Scientist: The target is a bacterial restriction system protein, or possibly one domain of it. What is the site like?

Colleague: It is mostly helical, with aromatic side chains among polar and basic ones. All the structures here are computed, and every verdict on binding is a prediction from a modelled interface, never a measurement.

Scientist: The target sequence is: MAIRDVQTLMLPVLREAAADEVRIGDVVERLTNNFHLTSEERSHLLPSGRQTTFANRVHWAKSYLGKAGIVELTRRAHFRITARGREVLAQPPDRIDIKYLTRFPEF

The starting nanobody, numbered sequentially along its chain, is: QVQLQESGGGLVQAGGSLRLSCAASGSTVSRYGIGWYRQAPGKQRELVAVIIEGITAYADSVKGRFTISRDNAKNTVYLQMDSLRPEDTAVYYCNAFGPFGGGPQYWGQGTQVTVSS

Predicted complex (target, then binder):
Amino acid sequence: MAIRDVQTLMLPVLREAAADEVRIGDVVERLTNNFHLTSEERSHLLPSGRQTTFANRVHWAKSYLGKAGIVELTRRAHFRITARGREVLAQPPDRIDIKYLTRFPEF
Amino acid sequence: QVQLQESGGGLVQAGGSLRLSCAASGSTVSRYGIGWYRQAPGKQRELVAVIIEGITAYADSVKGRFTISRDNAKNTVYLQMDSLRPEDTAVYYCNAFGPFGGGPQYWGQGTQVTVSS
Repeated sequence: MAIRDVQTLMLPVLREAAADEVRIGDVVERLTNNFHLTSEERSHLLPSGRQTTFANRVHWAKSYLGKAGIVELTRRAHFRITARGREVLAQPPDRIDIKYLTRFPEF
Repeated sequence: QVQLQESGGGLVQAGGSLRLSCAASGSTVSRYGIGWYRQAPGKQRELVAVIIEGITAYADSVKGRFTISRDNAKNTVYLQMDSLRPEDTAVYYCNAFGPFGGGPQYWGQGTQVTVSS
């Protein structure tokens, strides 16, 4: 089963944060639905058993957007788009991958 | 908090190979995205390779020649460098970044790689 990887999730995660502050758990739920994950994909767990693989990848996608200064933490489990993130969305690449992020000095 | 120590640098002839190691202590390396960066004299530090949960990416200048890998049992990340060129000469640094964004980065002290022509 192919589960969406971190590099395909960064742009969708950024789009979810474009209008207002968002909670990471809500982003996970919305993207789970939007990507039409199969029952197996929805329930697939990391070896620890504590988190689904998809949720983990959404968290990493958010983390790397943050490392690049494209989103920022606002409060516990919440984040929002930065001015840099709005510039990215004004002329978005086909996807935000790790190579794309190297253009930003913080990354 | 994690502490990183690079090793494996040295002098090598062009076309040769080296394997760098980034040994982590104080935390498990698998909790982090791990990157190798390099800085040549008079140049800015640049990303060479990164590994996050088995996903890898490389700078265009090293793609096909360098391979990043992780050994969780040894708590160590490796950079295998093949087909080395004089322009690969630099101090190589290991970097760890956590999953929660905006948190601190951790850096090793670096290991010198010198490629002679």

How do they meet?

Colleague: The binder's CDR2 lies against the target's Trp60 and Tyr64, while CDR3 hydrogen-bonds to its Lys62, Ser63 and Lys67. Framework Asp60 forms a salt bridge with the target's Lys99. This design is the template until a mutant beats it.

Scientist: Is N95Y with G101A likely to make the binder stickier?

Colleague: No, likely less sticky. In CDR3, Asn95 grazes the target's Lys67, and the Gly101 backbone bonds to the target's Ser63. The mutant has no reliable pose, and either enlarged residue could be responsible.

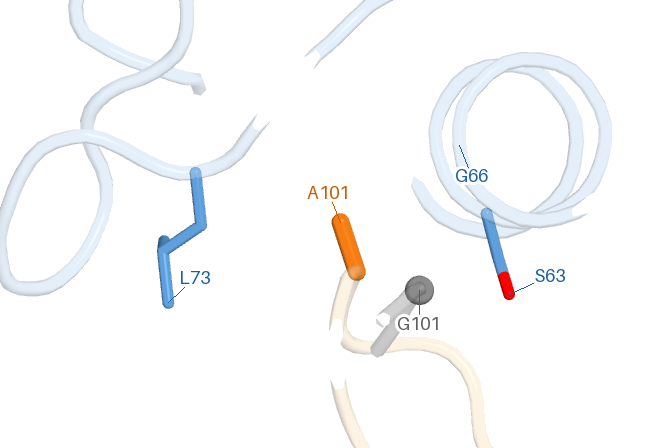
G101A near the target's Ser63, Gly66 and Leu73, with the old side chain gray, the new one orange and target residues blue. Throughout, dashed lines are the polar contacts of just the one model drawn; the discussion ignores those that don't recur across predictions.

Scientist: True or false: N95D changes binding very little.

Colleague: False; predicted binding deteriorates. Aspartate might seem a good partner for the target's Lys67, but no convincing pose emerges. Asparagine's faint contact doesn't explain that.

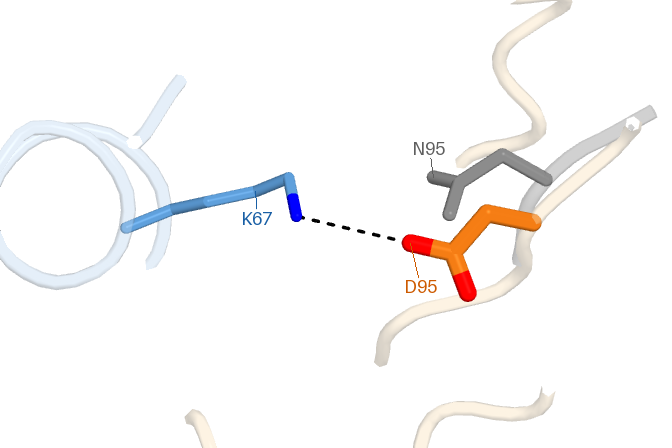
N95D beside the target's Lys67.

Scientist: Is A57S an upgrade?

Colleague: No, it's a predicted sideways move. Alanine and serine both rest on the target's Ile98 from CDR2, so the hydroxyl apparently adds little.

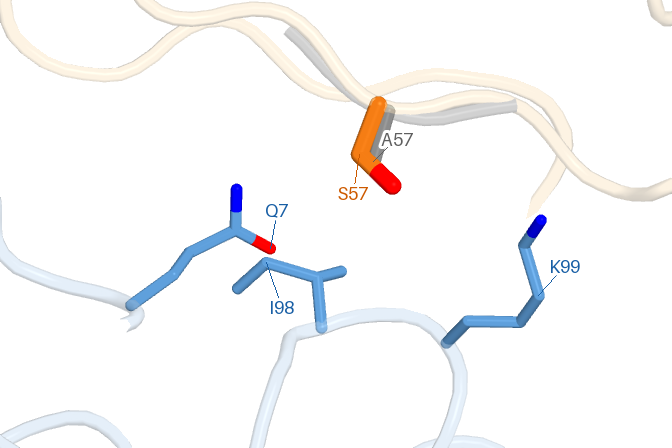
A57S with the target's Gln7, Ile98 and Lys99.

Scientist: What is the expected effect of F97Q?

Colleague: Essentially none. This CDR3 residue trades packing on the target's Tyr64 and Lys67 for a hydrogen bond to its Ser63. New contacts elsewhere, including a salt bridge from binder Glu53 to target Arg57, may compensate.

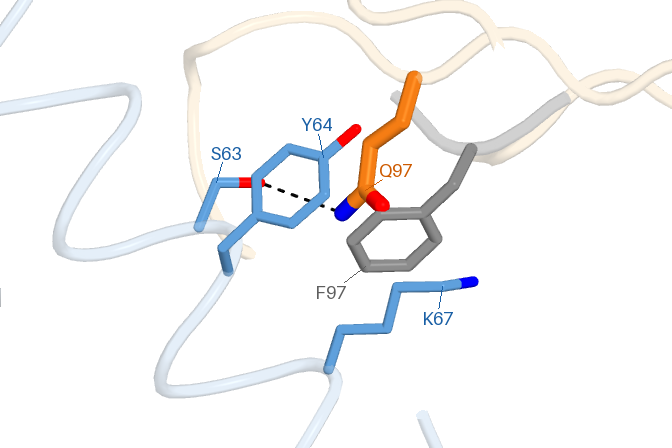
F97Q with the target's Ser63, Tyr64 and Lys67.

Scientist: Does I52V make it a weaker binder?

Colleague: Yes, weaker in the prediction, with an uncertain pose. Ile52 in CDR2 sits against the target's Trp60 and Tyr64. Valine is one carbon shorter and may underfill that aromatic patch.

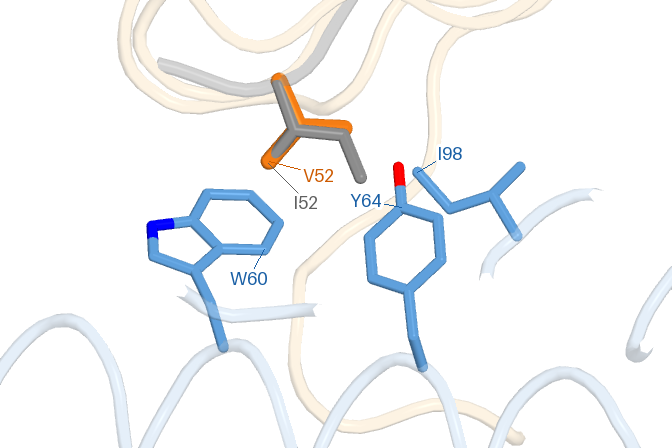
I52V laid onto the earlier design's pose, with the target's Trp60, Tyr64 and Ile98.

Scientist: Is G98I likely to make it stickier?

Colleague: No, likely far less sticky. The Gly98 backbone bonds to the target's Ser63, and the mutant finds no dependable placement. CDR3 may need a shape here that a branched residue resists.

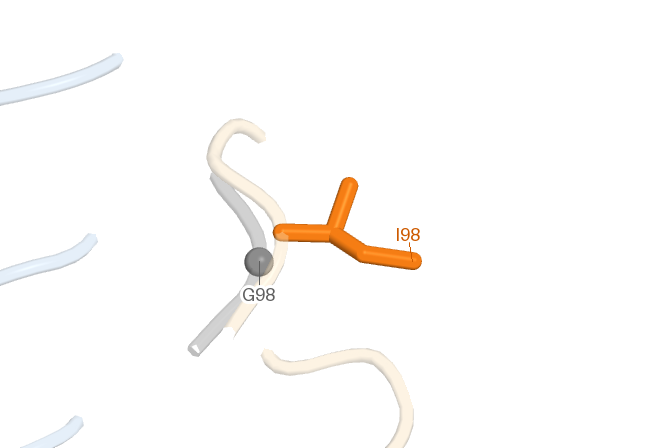
G98I, with no target residue close enough to be drawn.

Scientist: True or false: I55F makes little difference.

Colleague: True, as modelled. This CDR2 side chain shifts from the target's Val6 to its Gln7 and Ile98, while binder Glu53 loses a hydrogen bond to target Asn56. The ring seems merely to exchange contacts.

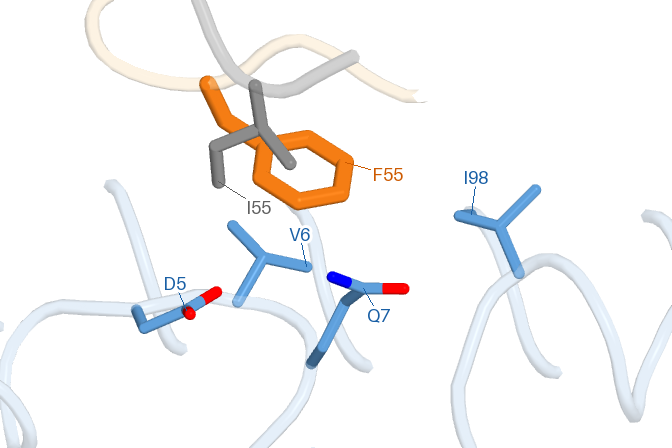
I55F with the target's Asp5, Val6, Gln7 and Ile98.

Scientist: Is E53D with F100V an upgrade?

Colleague: No, a predicted downgrade, without a trustworthy pose. In the template, Glu53 hydrogen-bonds to the target's Asn56 and Trp60, and the Phe100 backbone to its Lys62. Both replacements are smaller, but their effects can't be separated.

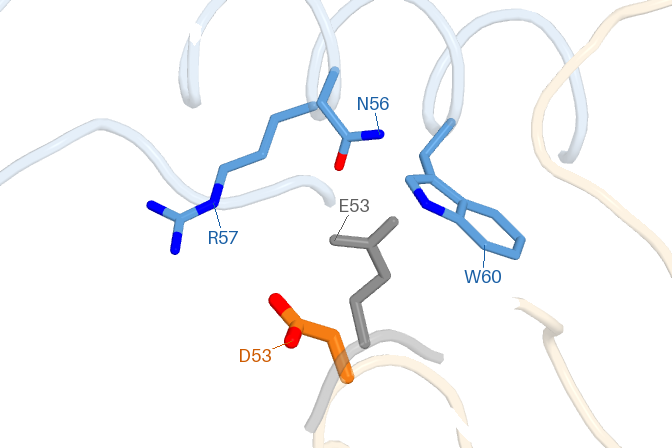
E53D with the target's Asn56, Arg57 and Trp60.

Scientist: What should I expect from E53M?

Colleague: No appreciable effect on predicted binding. Methionine gives up glutamate's hydrogen bonds and lies against the target's Arg57 and Trp60, while framework Tyr37 and Leu47 reach its Phe107. The charge appears dispensable, at least with a long side chain.

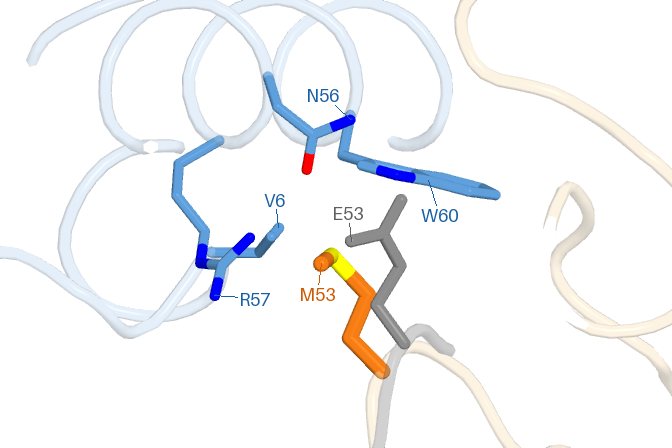
E53M with the target's Val6, Asn56, Arg57 and Trp60.

Scientist: Does Y32W weaken binding?

Colleague: Yes, it is predicted to. Tyr32 in CDR1 only brushes the target's Trp60, yet the mutant has no settled pose. The larger ring might crowd neighbouring loops, though the contacts don't show that.

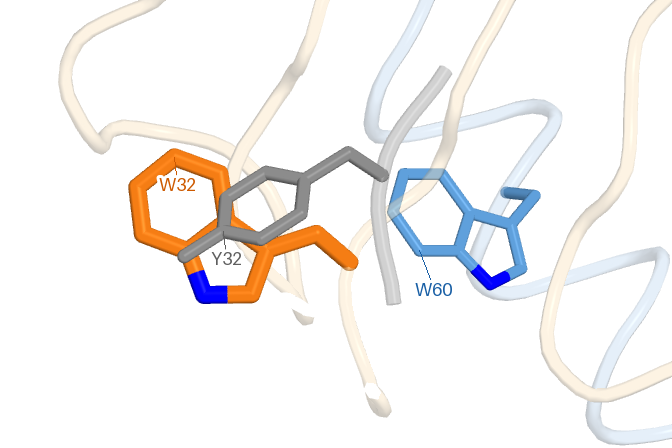
Y32W beside the target's Trp60.

Scientist: Is G33A with G98I likely to be stickier?

Colleague: No, likely less sticky, and its placement is unclear. Gly33 in CDR1 skims the target's Trp60, and Gly98 bonds to its Ser63. G98I already fares badly alone, so this says little against alanine.

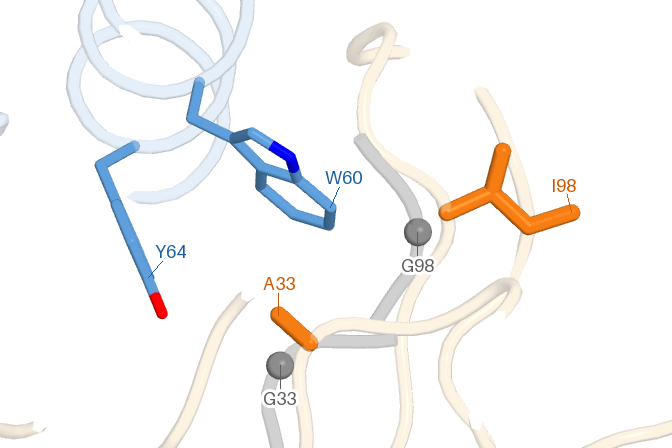
G98I and G33A with the target's Trp60 and Tyr64.

Scientist: True or false: Y32F leaves binding much as it is.

Colleague: True, by prediction. Phenylalanine keeps the same light touch on the target's Trp60. Given the tryptophan result, ring size seems to matter more than the hydroxyl.

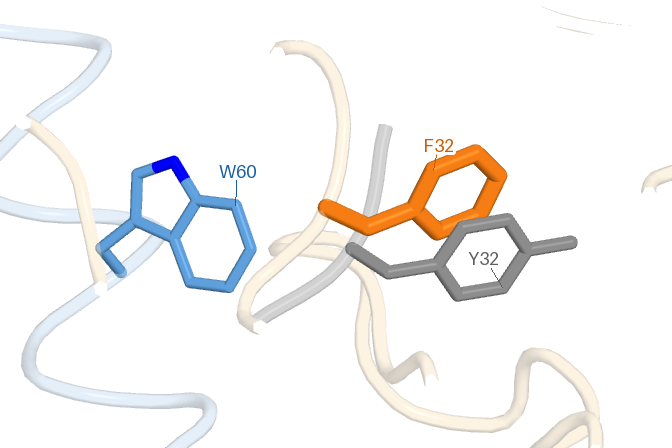
Y32F beside the target's Trp60.

Scientist: Is A57V with F100Y an upgrade?

Colleague: Yes, a predicted upgrade, and it becomes the template. Val57 stays on the target's Ile98. Where Phe100 has a backbone bond to the target's Lys62, Tyr100 hydrogen-bonds to its Gln51 and Asn56 and leans on Gln51 and His59. Binder Glu53 loses its own bond to Asn56. A ring with a hydroxyl plausibly suits this polar corner, but neither substitution is isolated.

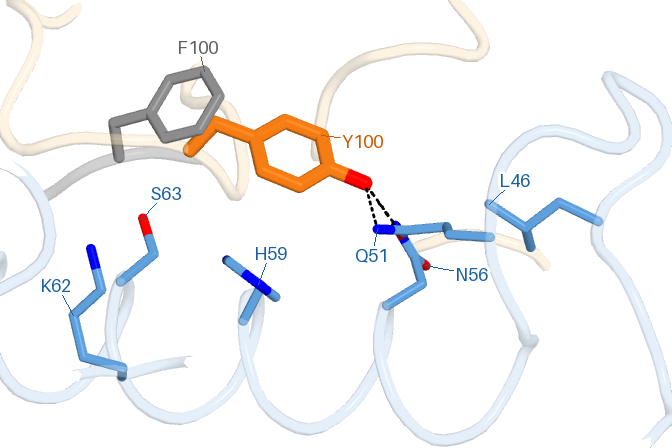
F100Y with the target's Leu46, Gln51, Asn56, His59, Lys62 and Ser63.

Scientist: What is the expected effect of G33I?

Colleague: It is expected to diminish binding greatly, and no credible pose remains. Gly33 now lies just within reach of the target's Trp60 and Tyr64, probably leaving too little room for isoleucine.

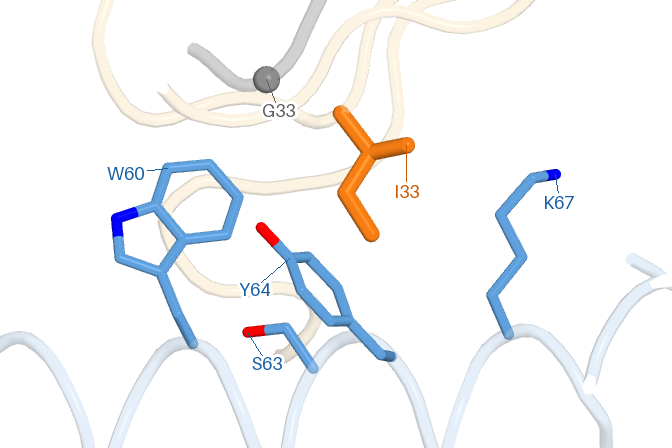
G33I with the target's Trp60, Ser63, Tyr64 and Lys67.

Scientist: Does N95L make it a weaker binder?

Colleague: Yes, modelled as weaker. Leucine still grazes the target's Lys67, but binder Gln105 loses its hydrogen bond to that lysine, and CDR2 loses some packing. Since aspartate also does worse, asparagine may help organize the base of CDR3.

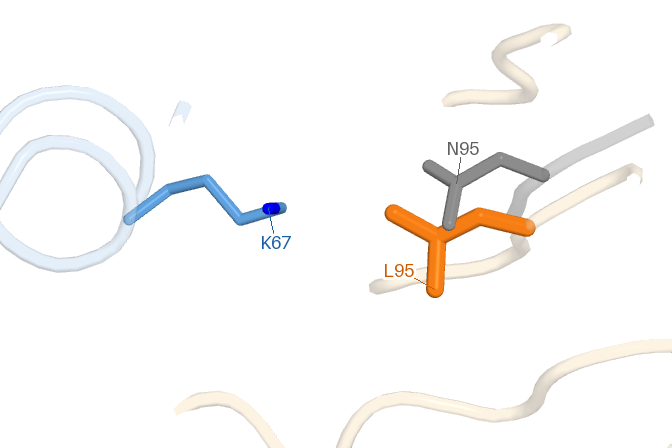
N95L beside the target's Lys67.

Scientist: Is G103D likely to make it stickier?

Colleague: Yes, likely stickier, so this is the new template. Gly103 in CDR3 has no consistent contact, whereas aspartate forms a salt bridge with the target's Lys62 and bonds to and packs against its Ser63. Binder Pro99 also replaces Gly98 in bonding to that serine. An acid plausibly complements this basic edge.

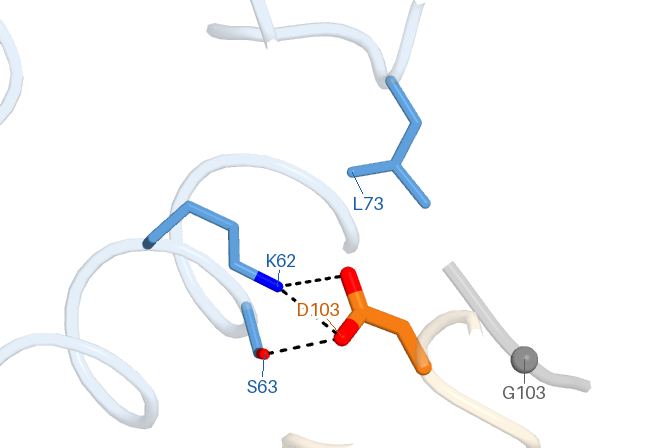
G103D with the target's Lys62, Ser63 and Leu73.

Scientist: True or false: P99R with Y100F changes little.

Colleague: False; predicted binding deteriorates. Arg99 keeps proline's packing on the target's His59 and Trp60 and bonds to its Gln51 and His59, but drops the backbone bond to Ser63. Phe100 retains only the His59 contact, and binder Asp103 loses its partners. Losing proline's rigidity, tyrosine's hydroxyl or both could be the cause.

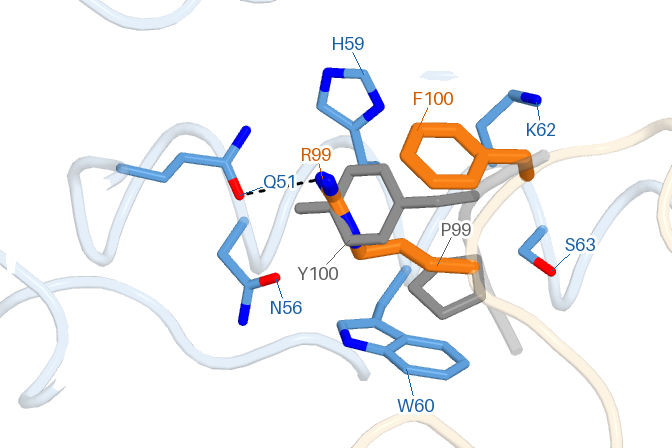
P99R and Y100F with the target's Gln51, Asn56, His59, Trp60, Lys62 and Ser63.

Scientist: Is F97L an upgrade?

Colleague: Yes, a large predicted upgrade, and it is carried forward. Leucine keeps the packing on the target's Ser63, Tyr64 and Lys67 and adds a backbone hydrogen bond to its Trp60. Binder Tyr37 reaches target Lys67, and binder Gly98 regains its bond to Ser63, although Asp103 loses its contacts. Leucine may let the loop seat more closely while keeping the nonpolar packing that glutamine gives up.

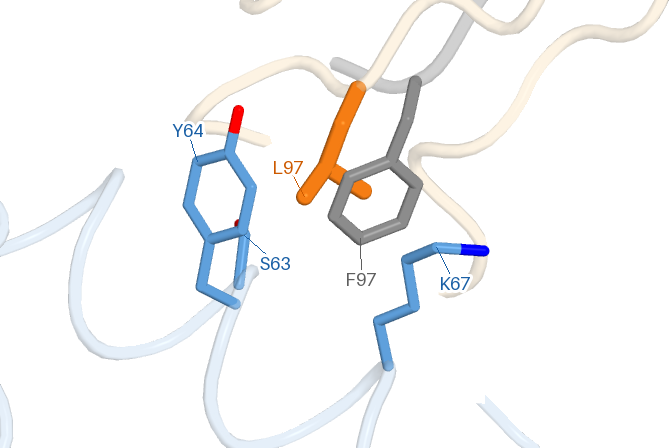
F97L with the target's Ser63, Tyr64 and Lys67.

Scientist: Which design is best overall?

Colleague: The one combining A57V, F100Y, G103D and F97L. It is predicted to bind far better than the start, with a confidently modelled interface.

Its sequence is: QVQLQESGGGLVQAGGSLRLSCAASGSTVSRYGIGWYRQAPGKQRELVAVIIEGITVYADSVKGRFTISRDNAKNTVYLQMDSLRPEDTAVYYCNALGPYGGDPQYWGQGTQVTVSS

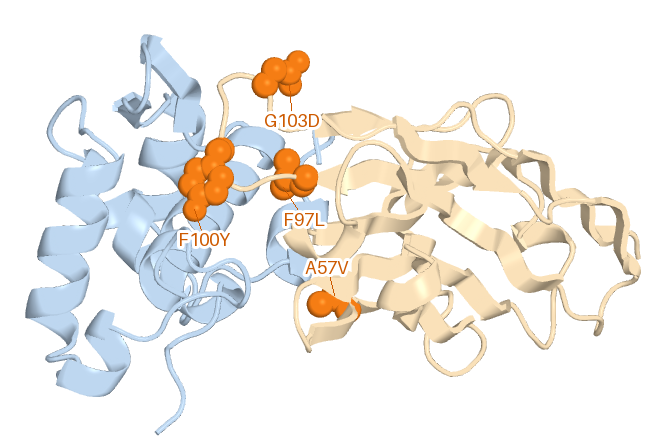
The final complex, with the target pale blue, the binder pale orange and side chains that differ from the start as orange spheres.

Scientist: What does this target want from a binder?

Colleague: The predictions favor aliphatic side chains, the binder's Ile52 and Leu97, around the target's Trp60 and Tyr64. They favor a Gly98–Pro99 segment whose backbone bonds to the target's Ser63, followed by Tyr100 reaching its Gln51, Asn56 and His59. Around that core, binder Val57 meets target Ile98, while binder Glu53, Asp60 and Gln105 pair with the target's Arg57, Lys99 and Lys67, respectively. Asp103 helps when introduced, though its salt bridge doesn't persist.

In the binder, positions 53, 55 and 57 tolerate some variation. The predictions argue against bulk at Gly33 or Gly98, tryptophan at 32, shortening Ile52 and replacing Asn95.